# Side-chain changes in a minibinder against protein-arginine-phosphatase

The target was protein-arginine-phosphatase from Clostridiaceae.

Target sequence: MKTILFVCTGNTCRSSMAESMMRKMLEEAGEKAKGIKVISAGTAAAKGQKASKHAIQVMQEKNIDLHGHRAAVLTEELVHQADLILTMTRNHKAQVLSMVPEAADKTFTLKEYAGRLGDDKEIIGEIEKLQGIIQKRKIEFYKKYEDEITQLRNQRKELMDRIRGIDDRIKELEHEMAKTVENEQREVIYLQDKLPSVDIMDPFGQPTWVYRECAKEIEEALKIIVRKITEN

Starting binder sequence: GRRRYLFMTYDDFFDLLDSWRENFGLDIPVGRDDRDTLEYLDLLFEYEDDDGDRYSVSFYAEPFGPEEVYVDLIIKPI

The two are predicted to dock like this:
């Protein structure tokens, strides 16, 4: 009996579709495929979760009924039970190997196994083995410093709350300042509404015609000024 | 119950959350648009499988490094 195990994160889309499609292909192959069992699991699966609606819909288009699929949790027991493990991505492979390093000889990404890219096979295999080790050491490092990381994160949160309080107080003072000049500001606005604009508006960031209007406005003012300067 | 630690990609992380929203009807306050501002996610919920067995899920996730999310996941029978 040979057992093939497909692996992804949730076991509700990619690996469930791979399992169901391979099971159908093996049934159609008949006696040649007798004794092959196909299963799937997720590295962070919620046991019993149904396949996604989109996965069910896509499989139905291929005459495969995925409604019966229930997510399974990837365990060391399943990894040991499997004769071949096919992961959807390199990261899933690293996750399997961080859990059971001994599975390296039977664990491949789906495309790697299908393609059998011989020229690069040994290099790719070494990269993925190292990535499994890296994943495991990252987890060990995080666990070793977990209390300190939590303490630092809590300290950061407290400081951010204090910054927020300071910002809020500054905004309150800005609002209070606006109130001290509210009557004068209202009067300025009222009086300005009675006058033509005295500003030459900054045309920066505007089209050329805005610059042209700006220049015209400046020219008209300068003509008046020059006349005043040159009079006795 | 079973406890698991892993680093997953952001794509896998958000795909998992979307799957849980769909299947369990959860109101998870973090979506893909929150990647750059995500500090952590701490979820606690229960669900029931087709056999009537109930489970509690404790899911803690925190960005750590530029491309990955650290996950501390506990799923226990109730």
């Amino acid at each position: 009996m040979k057992t093939i195990l497909f692996v992804c994160t949730g076991n509700t889309c990619r690996s469930s579709m791979a399992e169901s499609m391979m099971r159908k292909m093996l049934e159609e192959a008949g006696e040649k495929a007798k004794g092959i069992k196909v299963i799937s699991a997720g590295t962070a699966a919620a046991k019993g979760q149904k396949a996604s609606k989109h996965a069910i819909q896509v499989m139905q288009e291929k005459n495969i009924d995925l409604h019966g699929h229930r997510a399974a949790v990837l365990t060391e027991e399943l990894v040991h039970q499997a004769d071949l493990i096919l992961t959807m991505t390199r990261n899933h492979k690293a996750q399997v190997l961080s859990m059971v390093p001994e599975a390296a000889d039977k664990t491949f990404t789906l495309k790697e196994y299908a393609g059998r890219l011989g020229d690069d096979k040994e290099i790719i295999g070494e990269i993925e083995k190292l990535q499994g080790i890296i994943q495991k050491r990252k987890i060990e490092f995080y666990k070793k410093y977990e209390d300190e990381i939590t303490q630092l994160r809590n300290q950061r949160k407290e400081l951010m709350d204090r910054i927020r309080g300071i910002d809020d107080r500054i905004k309150e003072l800005e609002h209070e300042m606006a109130k001290t000049v509210e009557n004068e500001q209202r009067e300025v606005i009222y009086l300005q509404d009675k006058l033509p604009s005295v500003d030459i508006m900054d045309p920066f960031g505007q089209p050329t015609w805005v610059y042209r209007e700006c220049a015209k406005e400046i020219e008209e003012a300068l003509k008046i000024i020059v006349r005043k300067i040159t009079e006795n | 119950g079973r406890r698991r630690y892993l680093f997953m990609t952001y794509d896998d992380f958000f795909d998992l959350l979307d799957s849980w929203r769909e299947n369990f009807g959860l109101d998870i306050p973090v979506g893909r648009d929150d990647r750059d501002t995500l500090e952590y996610l701490d979820l606690l919920f229960e669900y029931e499988d087709d056999d009537g067995d109930r489970y509690s899920v404790s899911f803690y996730a925190e960005p750590f490094g530029p491309e990955e999310v650290y996950v501390d996941l506990i799923i226990k029978p109730i």

All structures and outcomes described here were computed predictions, not experimental measurements.

## Round 1: D12P

For the D12P variant, predicted binding deteriorated. Asp12, in the binder's first helix, had formed a salt bridge with target Arg14 and hydrogen bonds with target Thr9 and His92. The variant could not be placed reliably on the target, plausibly because proline removed the charge and disturbed the helix. The starting design was retained.

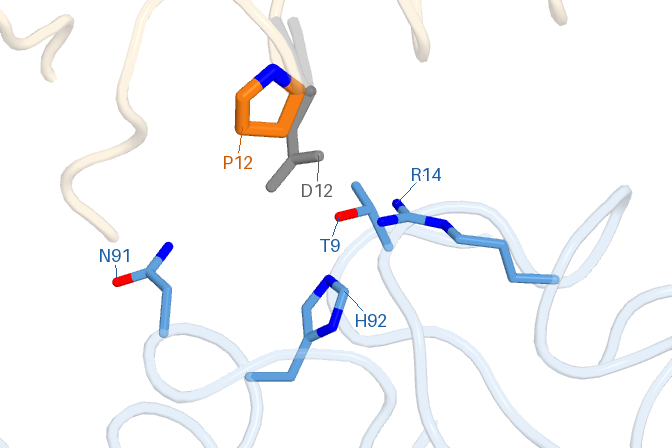
D12P, with the old side chain gray, the new one orange, and target Thr9, Arg14, Asn91 and His92 blue. Here and below, any dashes link polar atoms that lie close in one sampled model; only those that persist from model to model count as bonds in the text.

## Round 2: D50A and D72S

Carrying D50A and D72S, the modelled complex appeared about as stable as the starting one. Binder loop position 50 lost its salt bridge to target Arg70, while Ser72, in the binder's fourth strand, removed a negative charge near target Glu146. These effects may have cancelled, or both been small. Neither change was kept.

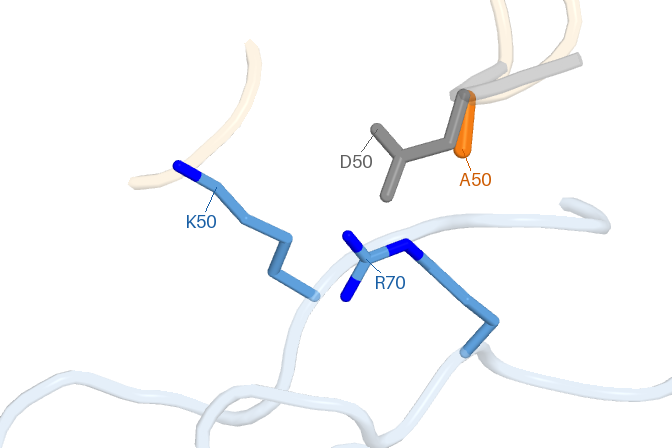
D50A beside target Lys50 and Arg70.

## Round 3: R2Y

The predicted affinity of the R2Y variant came out ahead of the starting design's. In the binder's first strand, Arg2 had rested against target Thr75. Tyrosine instead lay against target Val73 and hydrogen-bonded to the backbone of target Ala45. Its ring and hydroxyl apparently suited this partly nonpolar patch, despite contacts lost elsewhere. R2Y was carried forward.

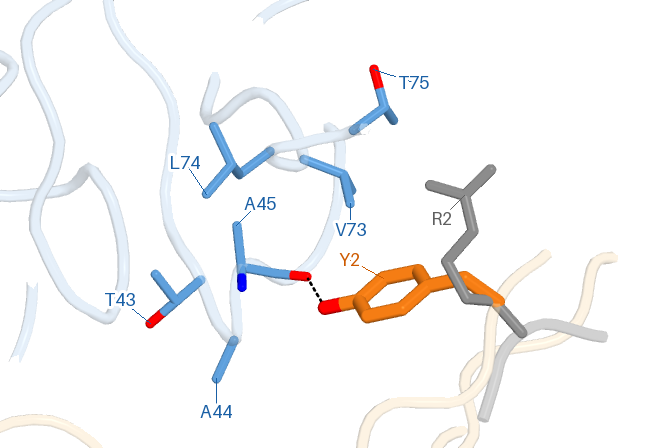
R2Y among target Thr43, Ala44, Ala45, Val73, Leu74 and Thr75.

## Round 4: L6A

Placed in the best design so far, L6A seemed unfavorable to predicted binding. Leu6, in the binder's first strand, had nestled against target Thr43 and Gln95, whereas alanine hardly reached the surface. The shorter side chain probably left a gap, and leucine was retained.

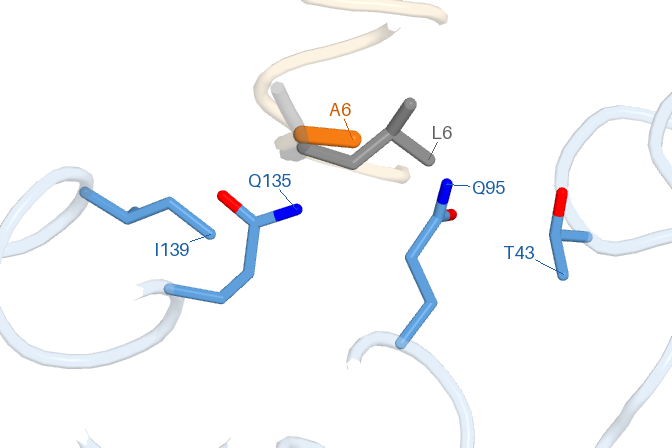
L6A with target Thr43, Gln95, Gln135 and Ile139.

## Round 5: Y70F

Between Y70F and the best design so far, the predicted binding advantage went to the variant. This fourth-strand ring kept its contact with target Tyr142 and added one with target Arg153. Binder Arg3 and Tyr5 also gained a salt bridge and a hydrogen bond, respectively, to target Glu146. Shedding a hydroxyl that had no target partner may have let the sheet settle better. Y70F was kept.

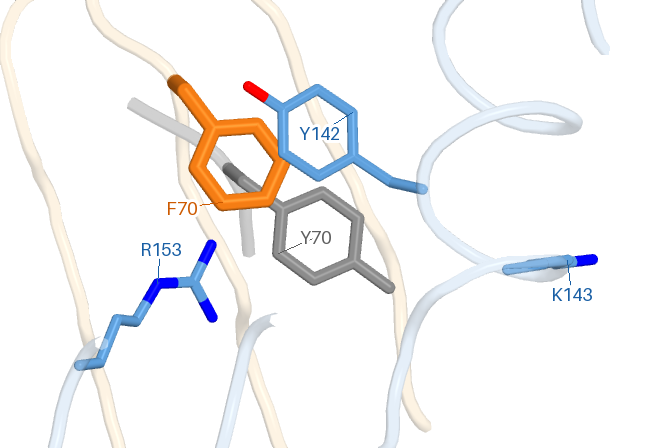
Y70F near target Tyr142, Lys143 and Arg153.

## Round 6: Y47H and D72N

Computationally, the binder carrying Y47H and D72N bound less favorably than the best design so far. His47, in the binder's second strand, preserved tyrosine's contacts with target Ala46 and Lys47. Binder Asp72 by now formed a salt bridge with target Arg153, which neutral asparagine could not sustain. That loss may have mattered, although neither change was tested alone. Both were discarded.

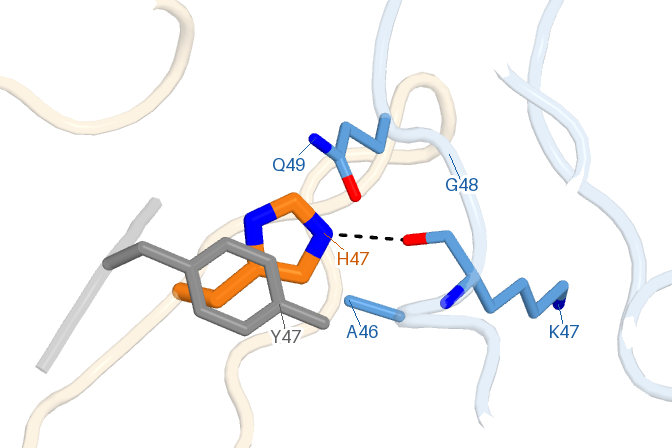
Y47H beside target Ala46, Lys47, Gly48 and Gln49.

## Round 7: S19G

For the S19G variant, predicted binding persisted essentially unchanged. This position in the binder's helix lost its side-chain hydrogen bonds to target Thr12 and Gln49 but kept a backbone bond to the latter. A new bond from binder Trp20 to target Gln49 may have compensated. Serine stayed.

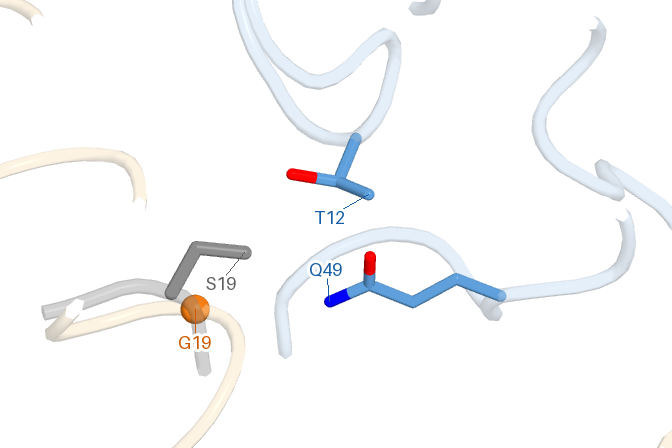
S19G with target Thr12 and Gln49.

## Round 8: Y5H and D12I

With Y5H and D12I, the modelled complex appeared far less stable than that of the best design so far. In the binder's first strand, His5 lost tyrosine's contacts with target Tyr142 and Glu146. Binder Ile12 offered only packing in place of the salt bridge to target Arg14 and hydrogen bond to target His92. Either loss of polar pairing could have contributed, and both changes were dropped.

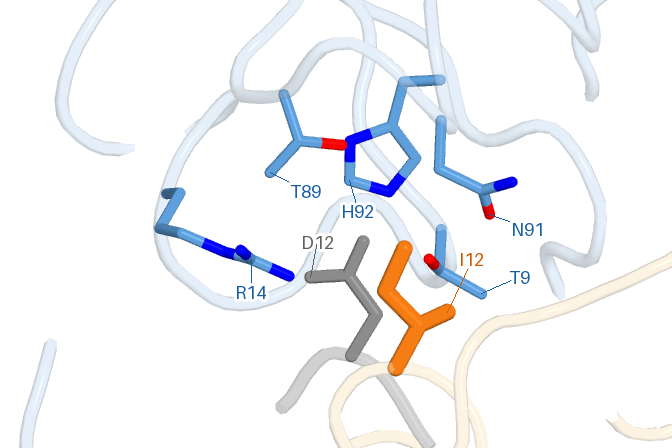
D12I among target Thr9, Arg14, Thr89, Asn91 and His92.

## Round 9: D42E

The computed affinity of the D42E variant came out about even with the best design so far. Either acid at this second-strand position paired with target Lys157, suggesting that the extra length mattered little. Aspartate was retained.

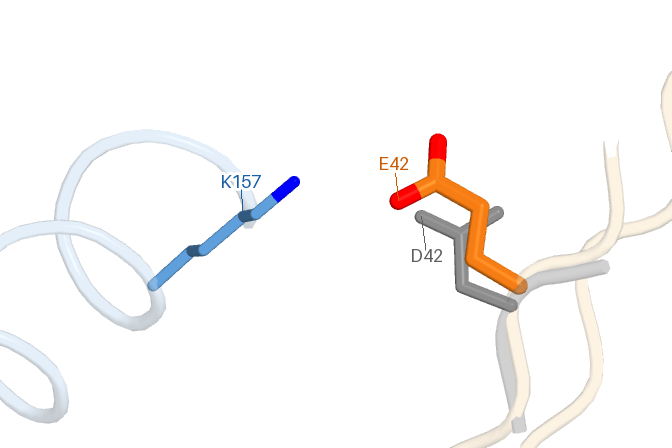
D42E beside target Lys157.

## Round 10: M8I

M8I seemed inconsequential for predicted binding. Met8, in the binder's first strand, had leaned on target Thr9, while isoleucine only grazed target Asn91 and Gln95. The methionine contact was apparently dispensable, but the change brought no gain and was not adopted.

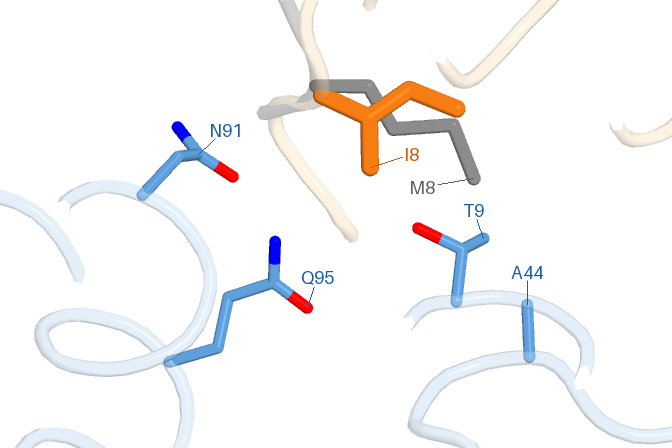
M8I with target Thr9, Ala44, Asn91 and Gln95.

## Round 11: L6M and E62L

When L6M and E62L were tried together, the predicted advantage stayed with the best design so far. Binder Met6 touched target Ala44 but lost target Thr43 and Gln95. In the binder's third strand, Leu62 gave up a salt bridge to target Arg156 for only glancing contacts. Poorer fit, lost charge or both could have been responsible, and the pair was dropped.

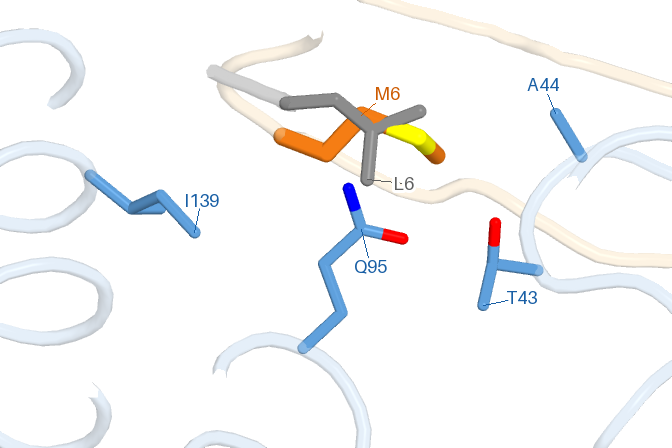
L6M near target Thr43, Ala44, Gln95 and Ile139.

## Round 12: D49T and F64D

Computationally, the binder carrying D49T and F64D bound more favorably than the best design so far. Thr49, in the binder's second strand, settled against target Gly48, which aspartate had only brushed. In its third strand, Asp64 replaced ring packing against target Lys138 with a salt bridge, while binder Glu68 switched from that lysine to target Asn91. Closer packing and charge pairing may each have helped. Both changes were carried forward.

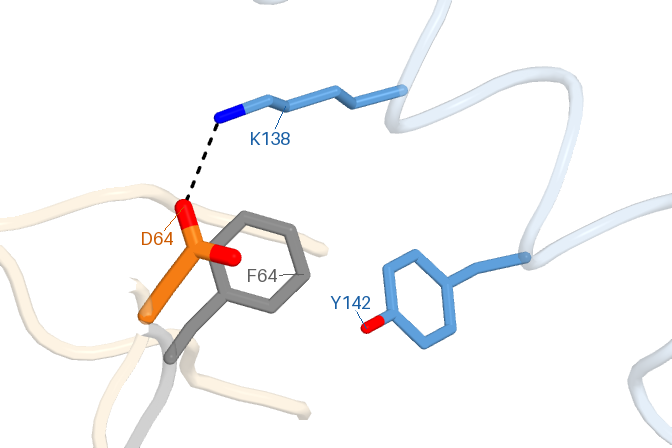
F64D beside target Lys138 and Tyr142.

## Round 13: Y2F and F7L

For the variant with Y2F and F7L, predicted binding weakened. Binder Phe2 still met target Val73 but lacked the hydroxyl that had bonded to target Ala45. Further along the binder's first strand, Leu7 lost phenylalanine's contact with target Tyr142 and a backbone bond to target Asn91. Either change could have caused the decline, and neither was kept.

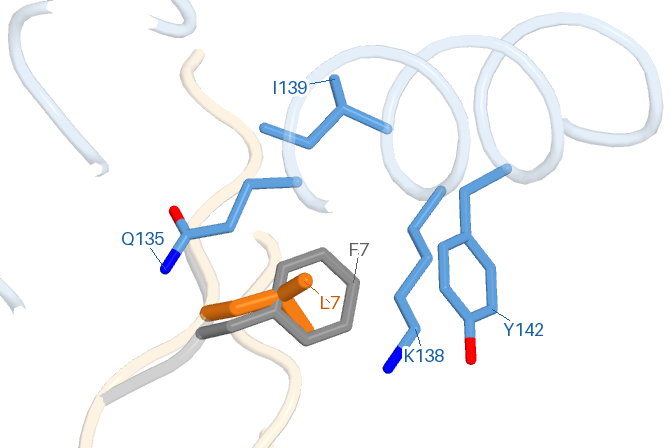
F7L with target Gln135, Lys138, Ile139 and Tyr142.

## Round 14: Y2A and L16I

Carrying Y2A and L16I, the modelled complex appeared much less stable than that of the best design so far. Binder Ala2 made no lasting contact, whereas binder Ile16 still touched target Thr9. Losing the tyrosine probably hurt, though a β-branched isoleucine may also have strained the helix. Both changes were rejected.

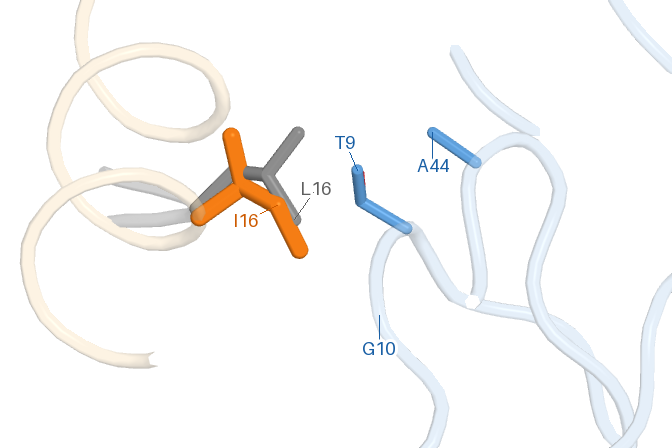
L16I near target Thr9, Gly10 and Ala44.

## Round 15: Y2R

The predicted affinity of the Y2R variant came out behind the best design so far. The restored arginine found no steady partner, forfeiting target Ala45 and Val73. This single reversal supported tyrosine's value even after the intervening changes, and binder Tyr2 remained.

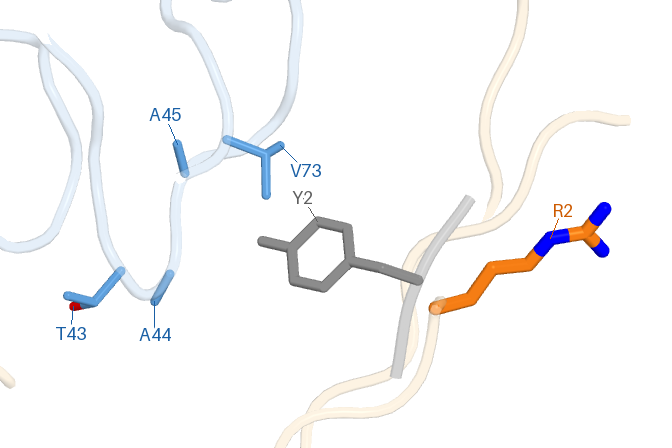
Y2R with target Thr43, Ala44, Ala45 and Val73.

## Round 16: D15V and W20I

Placed in the best design so far, D15V and W20I seemed strongly unfavorable to predicted binding. Their own contacts did not explain this: binder Asp15 had made no steady ones, binder Trp20 only marginal ones, and neither replacement engaged the target. Binder Asp12 lost its bond to target His92, so the helix bearing all three may have shifted. The pair was discarded.

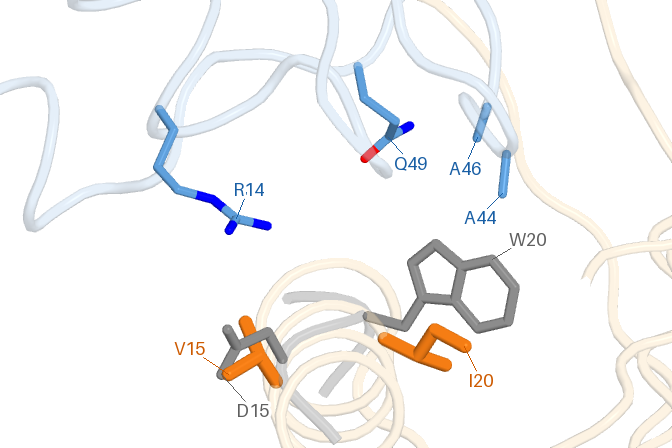
W20I and D15V with target Arg14, Ala44, Ala46 and Gln49.

## Round 17: L6Y and F7L

Against the variant with L6Y and F7L, the best design so far held a large predicted advantage. Binder Tyr6 gained a hydrogen bond to the backbone of target Thr43 but lost target Gln95, and binder Leu7 again missed target Tyr142. Tyrosine may have been too bulky here, although its effect was not isolated. Neither change was kept.

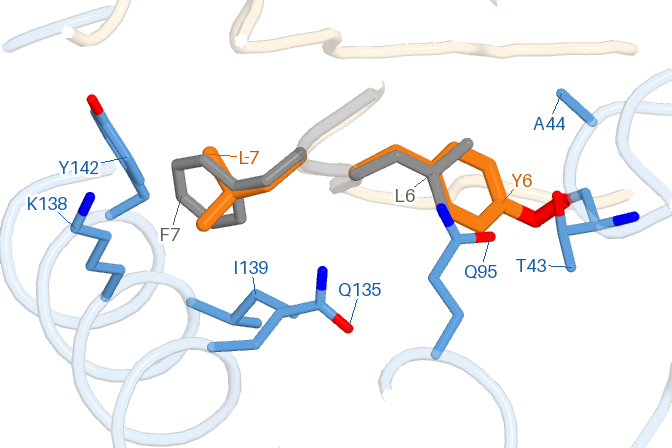
F7L and L6Y with target Thr43, Ala44, Gln95, Gln135, Lys138, Ile139 and Tyr142.

## The resulting design

The best design overall carried R2Y, D49T, F64D and Y70F, and was predicted to bind far better than the start, with a confidently modelled interface.

Final binder sequence: GYRRYLFMTYDDFFDLLDSWRENFGLDIPVGRDDRDTLEYLDLLFEYETDDGDRYSVSFYAEPDGPEEVFVDLIIKPI

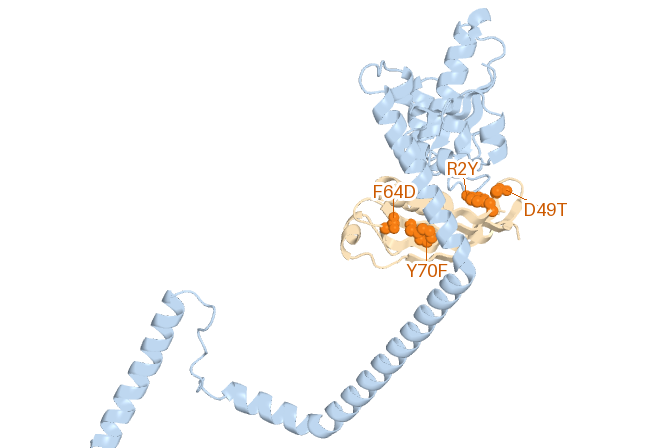
The final complex, with the target pale blue, the binder pale orange, and side chains differing from the start as orange spheres.

The predictions favored a binder whose first strand fitted closely against the target. Its best-supported choices were Tyr2, offering a ring to target Val73 and a hydroxyl to target Ala45, and Leu6, filling the space by target Thr43. Binder Tyr5 and Phe7 also seemed worth preserving, although they were replaced only in paired changes.

Elsewhere, the predictions favored binder Phe70 against target Tyr142 and binder Asp12 opposite target Arg14. Binder Thr49 and Asp64 were favored as a pair, placing a compact side chain by target Gly48 and an acid by target Lys138. Binder positions 8, 19 and 42 tolerated the substitutions tried.

The predictions disfavored arginine at binder position 2, alanine at 6 and proline at 12. Every pair that put valine or isoleucine into the first helix also fared far worse, suggesting that the helix needed protecting even where it scarcely met the target.